User: What is the target?

Reply: It is Rpo4, a subunit of the DNA-directed RNA polymerase of Thermoprotei archaea, or possibly one domain of it.

User: The binder is an antibody Fv, numbered sequentially along each chain.

Target sequence: MSYEILEFHDVPAPIAKKLLEEFVSQISQRERIPDIIQSMLEYTKTISKCDSEKAEQLYTELKKMNLKEITIAMIINIRPKIVDELRTLLIFEDRIPDEEVLKEIIDLLDKYCPLET

Starting design: VH: DVQLQESGPSLVKPSQTLSLTCSVTGDSDSVPSWSWIRKFPGNRLEYMGYVSHSGKTYYNPSLKSRISITRDTSKNQYYLDLNSVTTEDTATYYCANGNLQYWGQGTLVTVSA VL: DIVLTQSPATLSVTPGNSVSLSCRASQSVSIELHWYQQKSHESPRLLIKYIAIRISGIPSRFRGRGRGTRFRLSINSVETEDFGMYFCQQLKGNLYTFGGGTKLEIK

Backbone model:
């Protein structure tokens, strides 16, 4: 039985984790989980900083800001704390958003991916 | 858990403004934006636009000159105004959250002389 | 604009048999491909998000798969409660679009 594996280059870790979990749930008990899939599952669990459902909502809102998917994935995975950190994640963007937009992104992160206290 | 309910007239005359209200109950703080969608006779769905919690809007270009989406956060209500309606605007209108996970029950609006 | 083309428009099936519904995008769509079910007189219900992730409470007989421009929703052993309309939906930027739908009906 062949299986289809989604590309994860542009997928935030909390969402990639759920996709991997769904894939694993579909494997029959007679098939063992491939080592690469187990490694990817462990990796996405380790680096996730955000609740999966909140990350999904954040992903949608960031897409509405016309950011490239790789940029969105970096933002959610790294979870920048301030505008200056966020700027370092924009290397793939054709245009750097205005500072007002960057502050809005930080505000969205603060709301949907809060830092632990 | 969020619940949405559309309300407004079921019949509107051509050239008038269709005005609908979406009332939201439940955990509204968990939702960053609110959308309007409509379903035409024949089962075609059309995304109309959204308003964010910060008040920013997006409108489908096909509706841009006729549509307005506004909000009253003190009432947890979101409003759709569609100007200059024709019989082609007859549809079931839904409100939904920004990632389209939670939908209202829908309200049929008929545009007829 | 991204156009989603669903086929077939109508699919007649005897309960117990399996079906596969097709959704083809005019341009590559990353993970923002979702499936909705709408039964008569009901609102659309999200079934599958992000190509393959079943919403809580959706039976395992529903499976989503695909990538790029070609996506499928499979329903193994169709039950009478499964009849209705199925829509795929995508988001690229602010551009939400839906497919034209597939009507699943009893044979």
């Amino acid at each position: 039985m062949s299986y289809e594996i989604l590309e994860f280059h542009d997928v935030p870790a909390p969402i990639a984790k759920k996709l991997l979990e769904e894939f694993v749930s579909q494997i029959s008990q007679r098939e063992r989980i491939p080592d690469i899939i187990q490694s990817m599952l462990e990796y996405t669990k380790t680096i996730s900083k955000c609740d999966s459902e909140k990350a999904e909502q954040l992903y949608t809102e960031l897409k509405k800001m016309n950011l490239k998917e790789i940029t969105i994935a970096m933002i959610i995975n790294i979870r920048p704390k301030i505008v200056d950190e966020l700027r370092t994640l924009l290397i793939f963007e054709d245009r750097i958003p205005d500072e007002e937009v960057l502050k809005e992104i930080i505000d969205l992160l603060d709301k949907y991916c809060p830092l632990e206290t | 858990d969020v619940q949405l309910q559309e309300s407004g007239p079921s019949l509107v005359k051509p050239s008038q403004t269709l005005s609908l209200t979406c009332s939201v109950t439940g955990d509204s703080d968990s939702v960053p934006s609110w959308s309007w969608i409509r379903k035409f006779p024949g089962n075609r769905l059309e995304y109309m636009g959204y308003v964010s919690h910060s008040g920013k809007t997006y409108y489908n270009p096909s509706l841009k000159s006729r549509i307005s989406i506004t909000r009253d956060t003190s009432k947890n209500q979101y409003y759709l105004d569609l100007n200059s309606v024709t019989t082609e605007d007859t549809a079931t209108y839904y409100c939904a959250n920004g990632n389209l996970q939670y939908w209202g029950q829908g309200t049929l609006v008929t545009v007829s002389a | 604009d991204i156009v989603l083309t669903q086929s077939p428009a109508t699919l007649s099936v005897t309960p117990g048999n399996s079906v596969s519904l097709s959704c083809r995008a005019s341009q590559s769509v990353s993970i923002e491909l979702h499936w909705y079910q709408q039964k008569s007189h009901e609102s659309p219900r999200l079934l599958i998000k992000y190509i393959a992730i079943r919403i809580s409470g959706i039976p395992s007989r529903f499976r989503g798969r695909g990538r790029g421009t070609r996506f499928r929703l499979s329903i193994n052993s169709v039950e009478t409660e499964d009849f209705g309309m199925y829509f795929c939906q995508q988001l690229k930027g602010n551009l939400y679009t839906f497919g034209g739908g597939t009507k699943l009906e009893i044979k």

Where does it sit?

Reply: On a mostly helical surface rich in glutamate and lysine. The light chain lies around the target's Ile15 and Glu56, the heavy chain reaches toward Glu104 and Tyr112, and both meet at Lys64. All structures and effects on binding here are a model's predictions, not measurements.

User: What does light-chain A52S do?

Reply: Predicted binding is unchanged. Ala52 in CDR-L2 only grazes the target's Leu19 and Glu22, and serine does the same, its hydroxyl finding no partner. The starting sequence remains the working design.

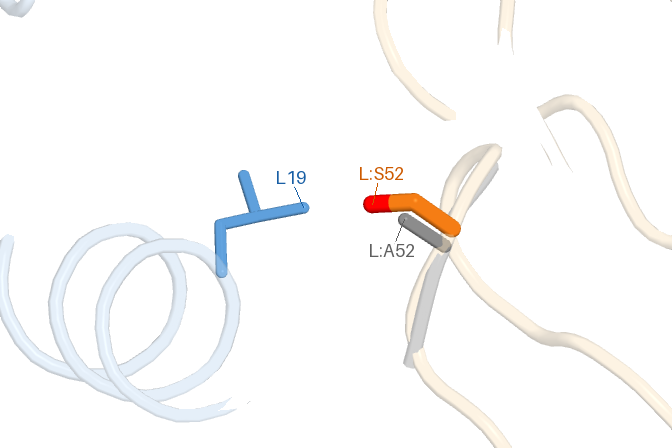
Light-chain A52S near target Leu19, with the old side chain gray, the new one orange and target residues blue. The close-ups each come from a single predicted structure, whose polar contacts are dashed; the discussion ignores those that don't recur across predictions.

User: And heavy-chain S33F?

Reply: The modelled interaction gets weaker. Ser33 in CDR-H1 hydrogen-bonds to the target's Glu61 and Lys64. Phenylalanine packs against both and against Thr60, but cannot make those bonds, and light-chain Ser30 also loses its bond to target Glu69. A small polar group seems to suit these charged neighbours better, so serine stays.

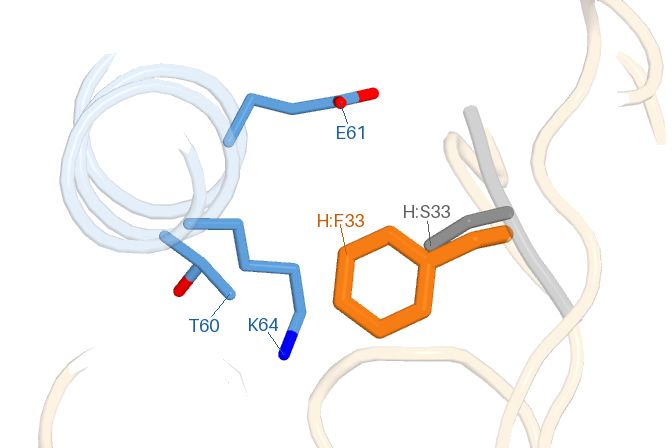
Heavy-chain S33F with target Thr60, Glu61 and Lys64.

User: What about heavy-chain Y50W with light-chain Y96E?

Reply: That design is far less likely to bind, by the model, and is dropped. Both tyrosines, in CDR-H2 and CDR-L3, rest against the target's Lys64, and the variant has no reliable placement. Glutamate might seem a natural partner for lysine, but aromatic walls of the right size may matter more. Either mutation could be responsible.

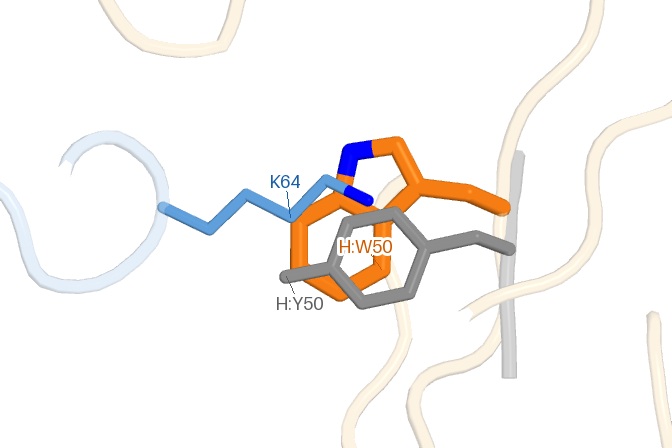
Heavy-chain Y50W beside target Lys64.

User: What happens with light-chain Y50F?

Reply: Predicted binding is improved, and this becomes the working design. Tyr50 in CDR-L2 packs against the target's Ile15, Glu56 and Tyr59, and phenylalanine keeps Ile15 and Glu56. Some contacts with target Thr60 and Lys63 also disappear, so the contacts alone don't explain the gain. Possibly the hydroxyl is costly to bury on this partly hydrophobic patch.

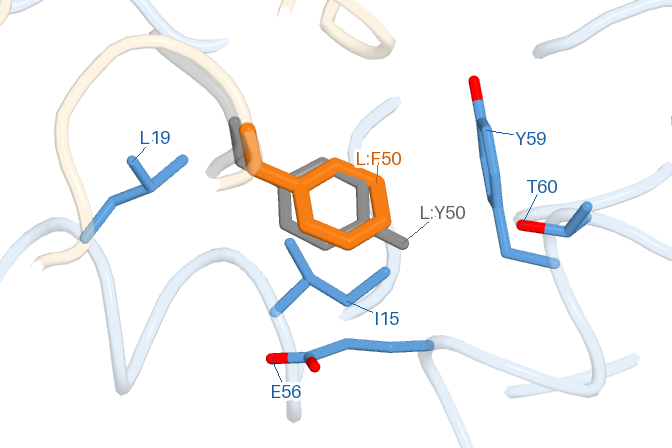
Light-chain Y50F among target Ile15, Leu19, Glu56, Tyr59 and Thr60.

User: How does heavy-chain P32A compare?

Reply: The modelled interaction holds level. Like proline, alanine at this CDR-H1 position lies against the target's Glu61 and Tyr112, and it adds a backbone hydrogen bond to Tyr112. The proline ring appears dispensable, but the working design stays as it is.

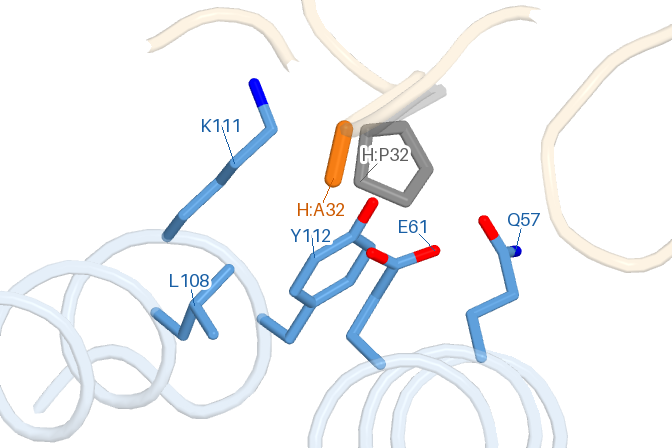
Heavy-chain P32A with target Gln57, Glu61, Leu108, Lys111 and Tyr112.

User: And heavy-chain P32L with light-chain K49S and F50S?

Reply: Predicted binding is about the same, so none is kept. Framework Lys49 forms a salt bridge with the target's Glu56 but sits near the like charge of Lys18. Both new serines hydrogen-bond to Glu56, replacing that bridge and the ring's packing. Leu32 touches target Lys111 and Tyr112, and CDR-H3 gains contacts. Gains and losses may cancel.

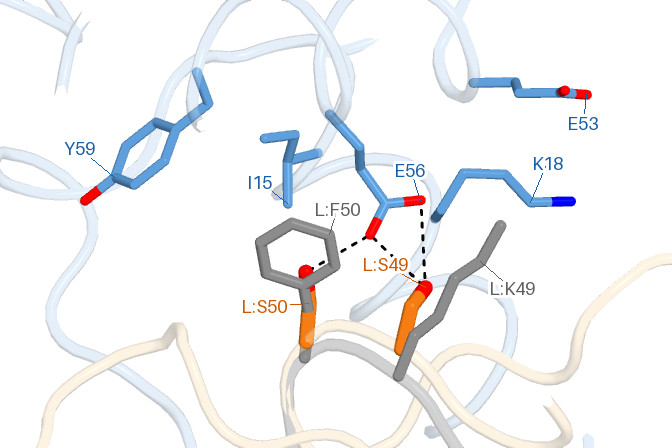
Light-chain F50S and K49S with target Ile15, Lys18, Glu53, Glu56 and Tyr59.

User: What of heavy-chain P32I and Y58S with light-chain F50Y?

Reply: This is expected to be a weaker binder, and is set aside. Ile32 adds packing on the target's Gln57, position 58 has no lasting contact either way, and Tyr50 touches the same residues as phenylalanine. Heavy-chain Ser33 loses its bond to target Lys64. That loss or the restored hydroxyl could contribute, but this design cannot separate them.

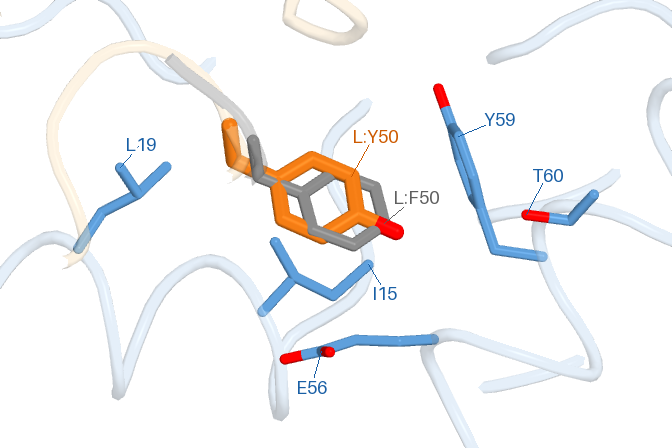
Light-chain F50Y with target Ile15, Leu19, Glu56, Tyr59 and Thr60.

User: What does light-chain L91T do?

Reply: It is predicted to destabilize the complex, so leucine stays. Leu91 in CDR-L3 only brushes the target's Thr60 and Lys63, and threonine brushes just Lys63. Yet the pose shifts, with light-chain Glu32 trading its bond to Thr60 for bonds to target Tyr59 and Lys63. Leucine may help position the neighbouring loops.

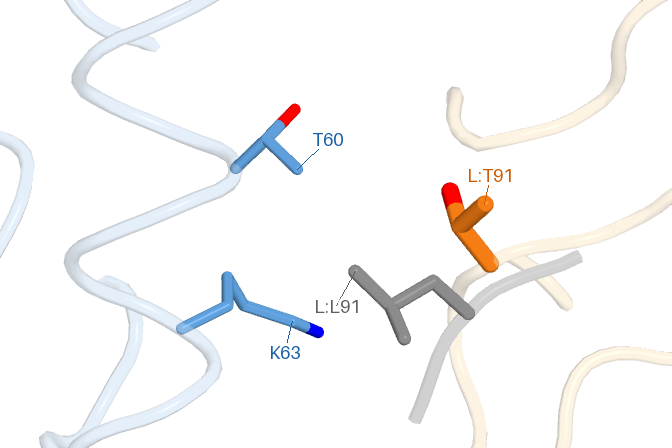
Light-chain L91T near target Thr60 and Lys63.

User: And heavy-chain D29Y with light-chain N94D?

Reply: Predicted binding is reduced, and neither is retained. Asp29 in CDR-H1 makes a backbone hydrogen bond with the target's Lys111, while Asn94 in CDR-L3 packs on Lys64 and bonds to its backbone. Both replacements hardly touch their lysines. Aspartate lacks asparagine's side-chain hydrogen-bond donor, which may be part of the cost.

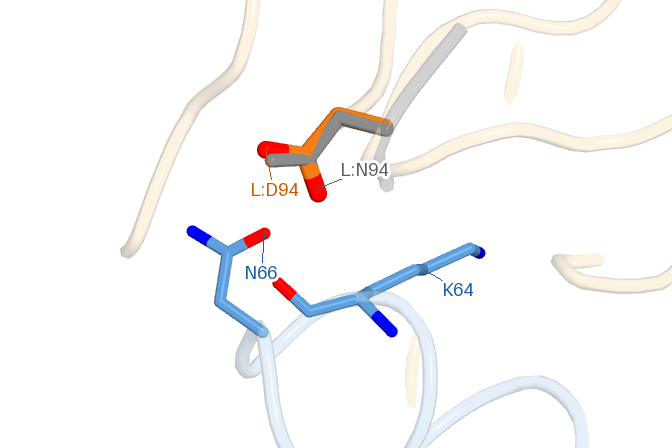
Light-chain N94D beside target Lys64 and Asn66.

User: What about light-chain K49G?

Reply: The modelled interaction gets much weaker, so it is rejected. Glycine removes the salt bridge and packing with the target's Glu56, and no dependable pose emerges. Since serine was tolerated here alongside other mutations, the need is probably for a side chain that engages Glu56, charged or not. Glycine may also loosen the framework.

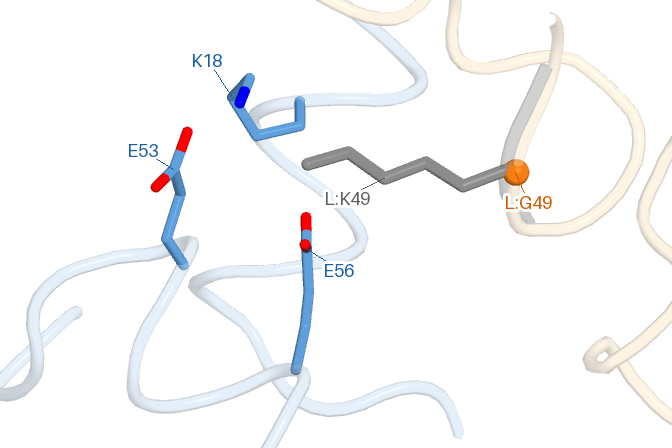
Light-chain K49G laid onto the earlier design's pose, with target Lys18, Glu53 and Glu56.

User: How do light-chain E32D, F50R and L91I fare?

Reply: Together they are expected to make a far weaker binder, with no trustworthy pose, and are discarded. Glu32 in CDR-L1 packs on the target's Tyr59 and bonds to Thr60, which a shorter aspartate may not reach. Arg50 would bring charge to hydrophobic Ile15, and Ile91 adds branching near the backbone. Any of these could be at fault.

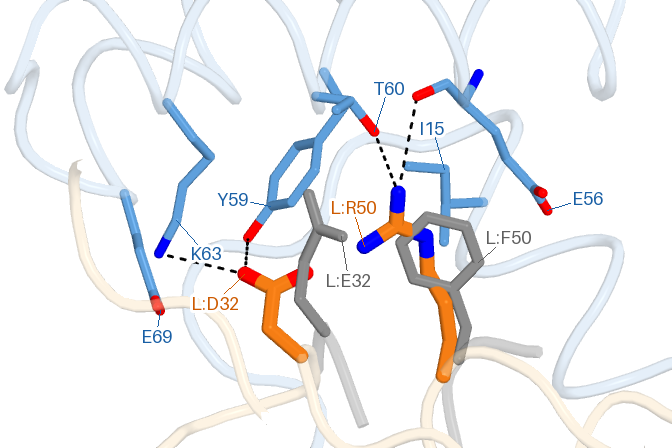
Light-chain F50R and E32D with target Ile15, Glu56, Tyr59, Thr60, Lys63 and Glu69.

User: And heavy-chain P32G with K56R?

Reply: The pair is predicted to stabilize the complex and joins the working design. Lys56 in CDR-H2 only skims the target's Glu104 at this stage. Arginine, with its broader charged tip, forms a salt bridge there, bonds to the Lys64 backbone and packs on Met65. Gly32 touches little, but heavy-chain Asp27 and Asp29 now form salt bridges with target Lys111, perhaps because the loop is freer. The credit cannot be divided.

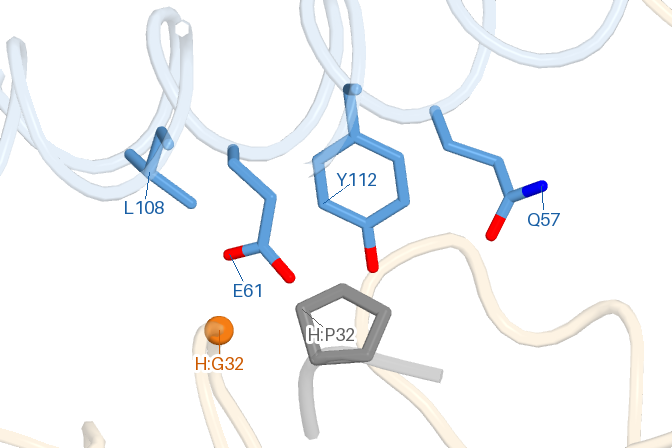
Heavy-chain P32G with target Gln57, Glu61, Leu108 and Tyr112.

User: What comes of light-chain S30N, K49T and Y96H?

Reply: This design is more likely to bind, by the model, and all three are carried forward. Asn30 in CDR-L1 keeps serine's bond to the target's Glu69 and also reaches His9, packing on it and bonding to its backbone. Thr49 replaces the Glu56 salt bridge with a hydrogen bond. His96 preserves tyrosine's packing and bond to Lys64. Light-chain Ile31 gains target Phe8 but leaves Tyr59. The extra hold on the target's loop may help, though no mutation is tested alone.

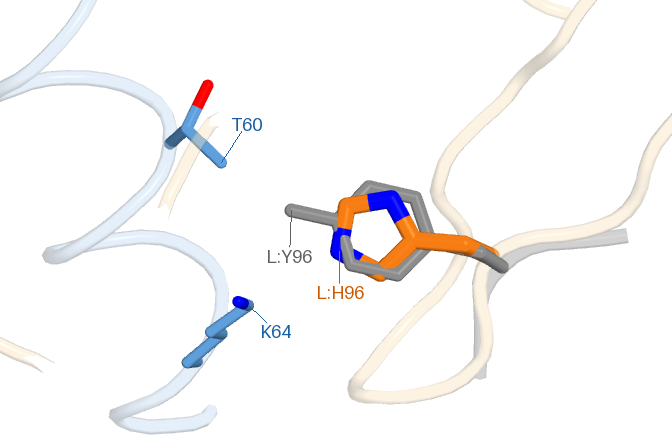
Light-chain Y96H beside target Thr60 and Lys64.

User: What does light-chain F50I do?

Reply: Predicted binding is reduced, so phenylalanine stays. Its ring now lies against the target's Ile15, Glu56 and Tyr59. Isoleucine exchanges Tyr59 for Leu19, while light-chain Thr49 loses its bond to Glu56 and heavy-chain His53 loses target Glu104 and Asp107. A flat ring apparently fits better than a branched side chain.

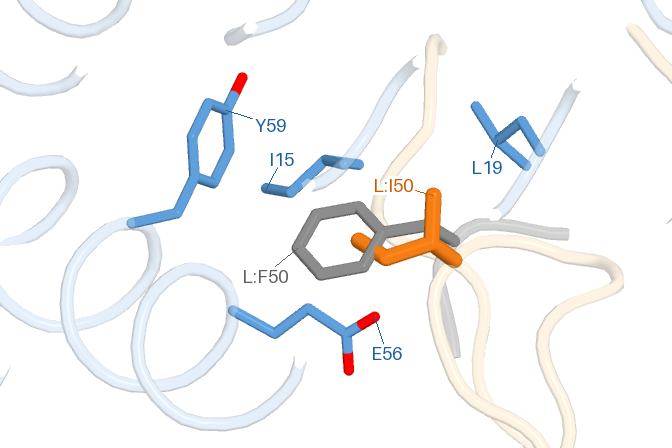
Light-chain F50I among target Ile15, Leu19, Glu56 and Tyr59.

User: And heavy-chain Y50R with light-chain I31K and A52Y?

Reply: A much weaker binder is expected, and the working design stands. The model finds no convincing pose. Heavy-chain Tyr50 packs on the target's Lys64 and bonds to its backbone, where arginine would bring like charges together. Lys31 would replace hydrophobic packing on target Phe8 and Val11, and Tyr52 might crowd Leu19. Their separate effects are unknown.

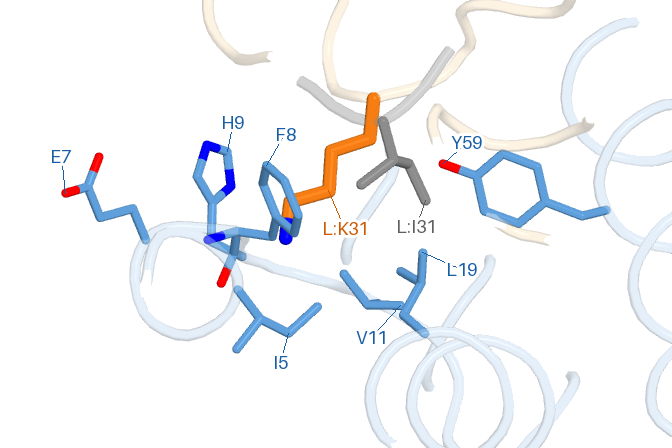
Light-chain I31K laid onto the earlier design's pose, with target Ile5, Glu7, Phe8, His9, Val11, Leu19 and Tyr59.

User: What about light-chain F50Y alone?

Reply: It is predicted to destabilize the complex greatly and is not kept. Instead of packing on the target's Ile15, Glu56 and Tyr59, the ring ends up elsewhere, against Thr88 and Leu89, with a hydrogen bond to Thr88. Light-chain His96 loses its bond to target Lys64. This supports the idea that the original patch disfavors the hydroxyl, although the starting design did accommodate it.

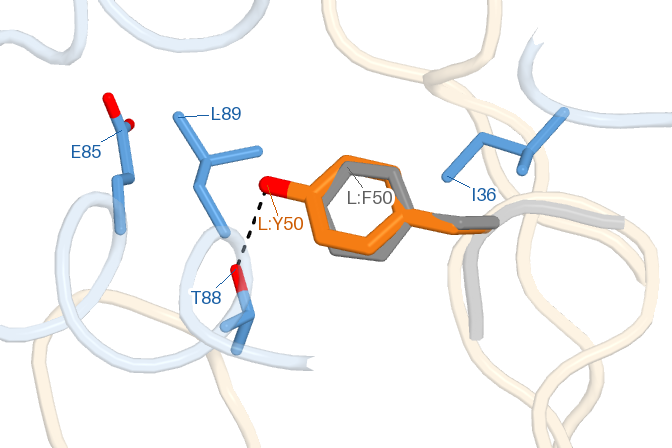
Light-chain F50Y, with the old binder laid onto the new pose, and target Ile36, Glu85, Thr88 and Leu89.

User: Which design is best overall?

Reply: The one with heavy-chain P32G and K56R and light-chain S30N, K49T, Y50F and Y96H. It is expected to be a far stronger binder than the start, and its interface is modelled with confidence.

Final design: VH: DVQLQESGPSLVKPSQTLSLTCSVTGDSDSVGSWSWIRKFPGNRLEYMGYVSHSGRTYYNPSLKSRISITRDTSKNQYYLDLNSVTTEDTATYYCANGNLQYWGQGTLVTVSA VL: DIVLTQSPATLSVTPGNSVSLSCRASQSVNIELHWYQQKSHESPRLLITFIAIRISGIPSRFRGRGRGTRFRLSINSVETEDFGMYFCQQLKGNLHTFGGGTKLEIK

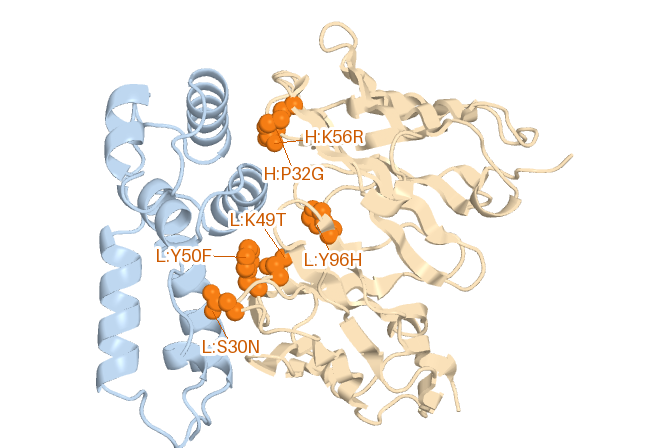
The whole final complex, with the target pale blue, the binder pale orange and side chains that differ from the start as orange spheres.

User: So what does this target want from a binder?

Reply: The predictions favor phenylalanine at light-chain 50, against the target's Ile15, Glu56 and Tyr59, with a hydrogen-bonding partner for Glu56 at light-chain 49. Around target Lys64, they favor rings at heavy-chain 50 and light-chain 96, with polar heavy-chain Ser33 and light-chain Asn94.

At the edges, the best design pairs heavy-chain Arg56 with target Glu104, and heavy-chain Asp27 and Asp29, near a flexible Gly32, with Lys111. Light-chain Asn30 and hydrophobic Ile31 hold the target's loop from Phe8 to Val11. Support for these comes from combined mutations.

The predictions disfavor phenylalanine at heavy-chain 33 and, in the light chain, glycine at 49, tyrosine or isoleucine at 50, and threonine at 91. More tentatively, they argue against new charges in place of the residues that pack on the target's Lys64, Ile15 or Val11.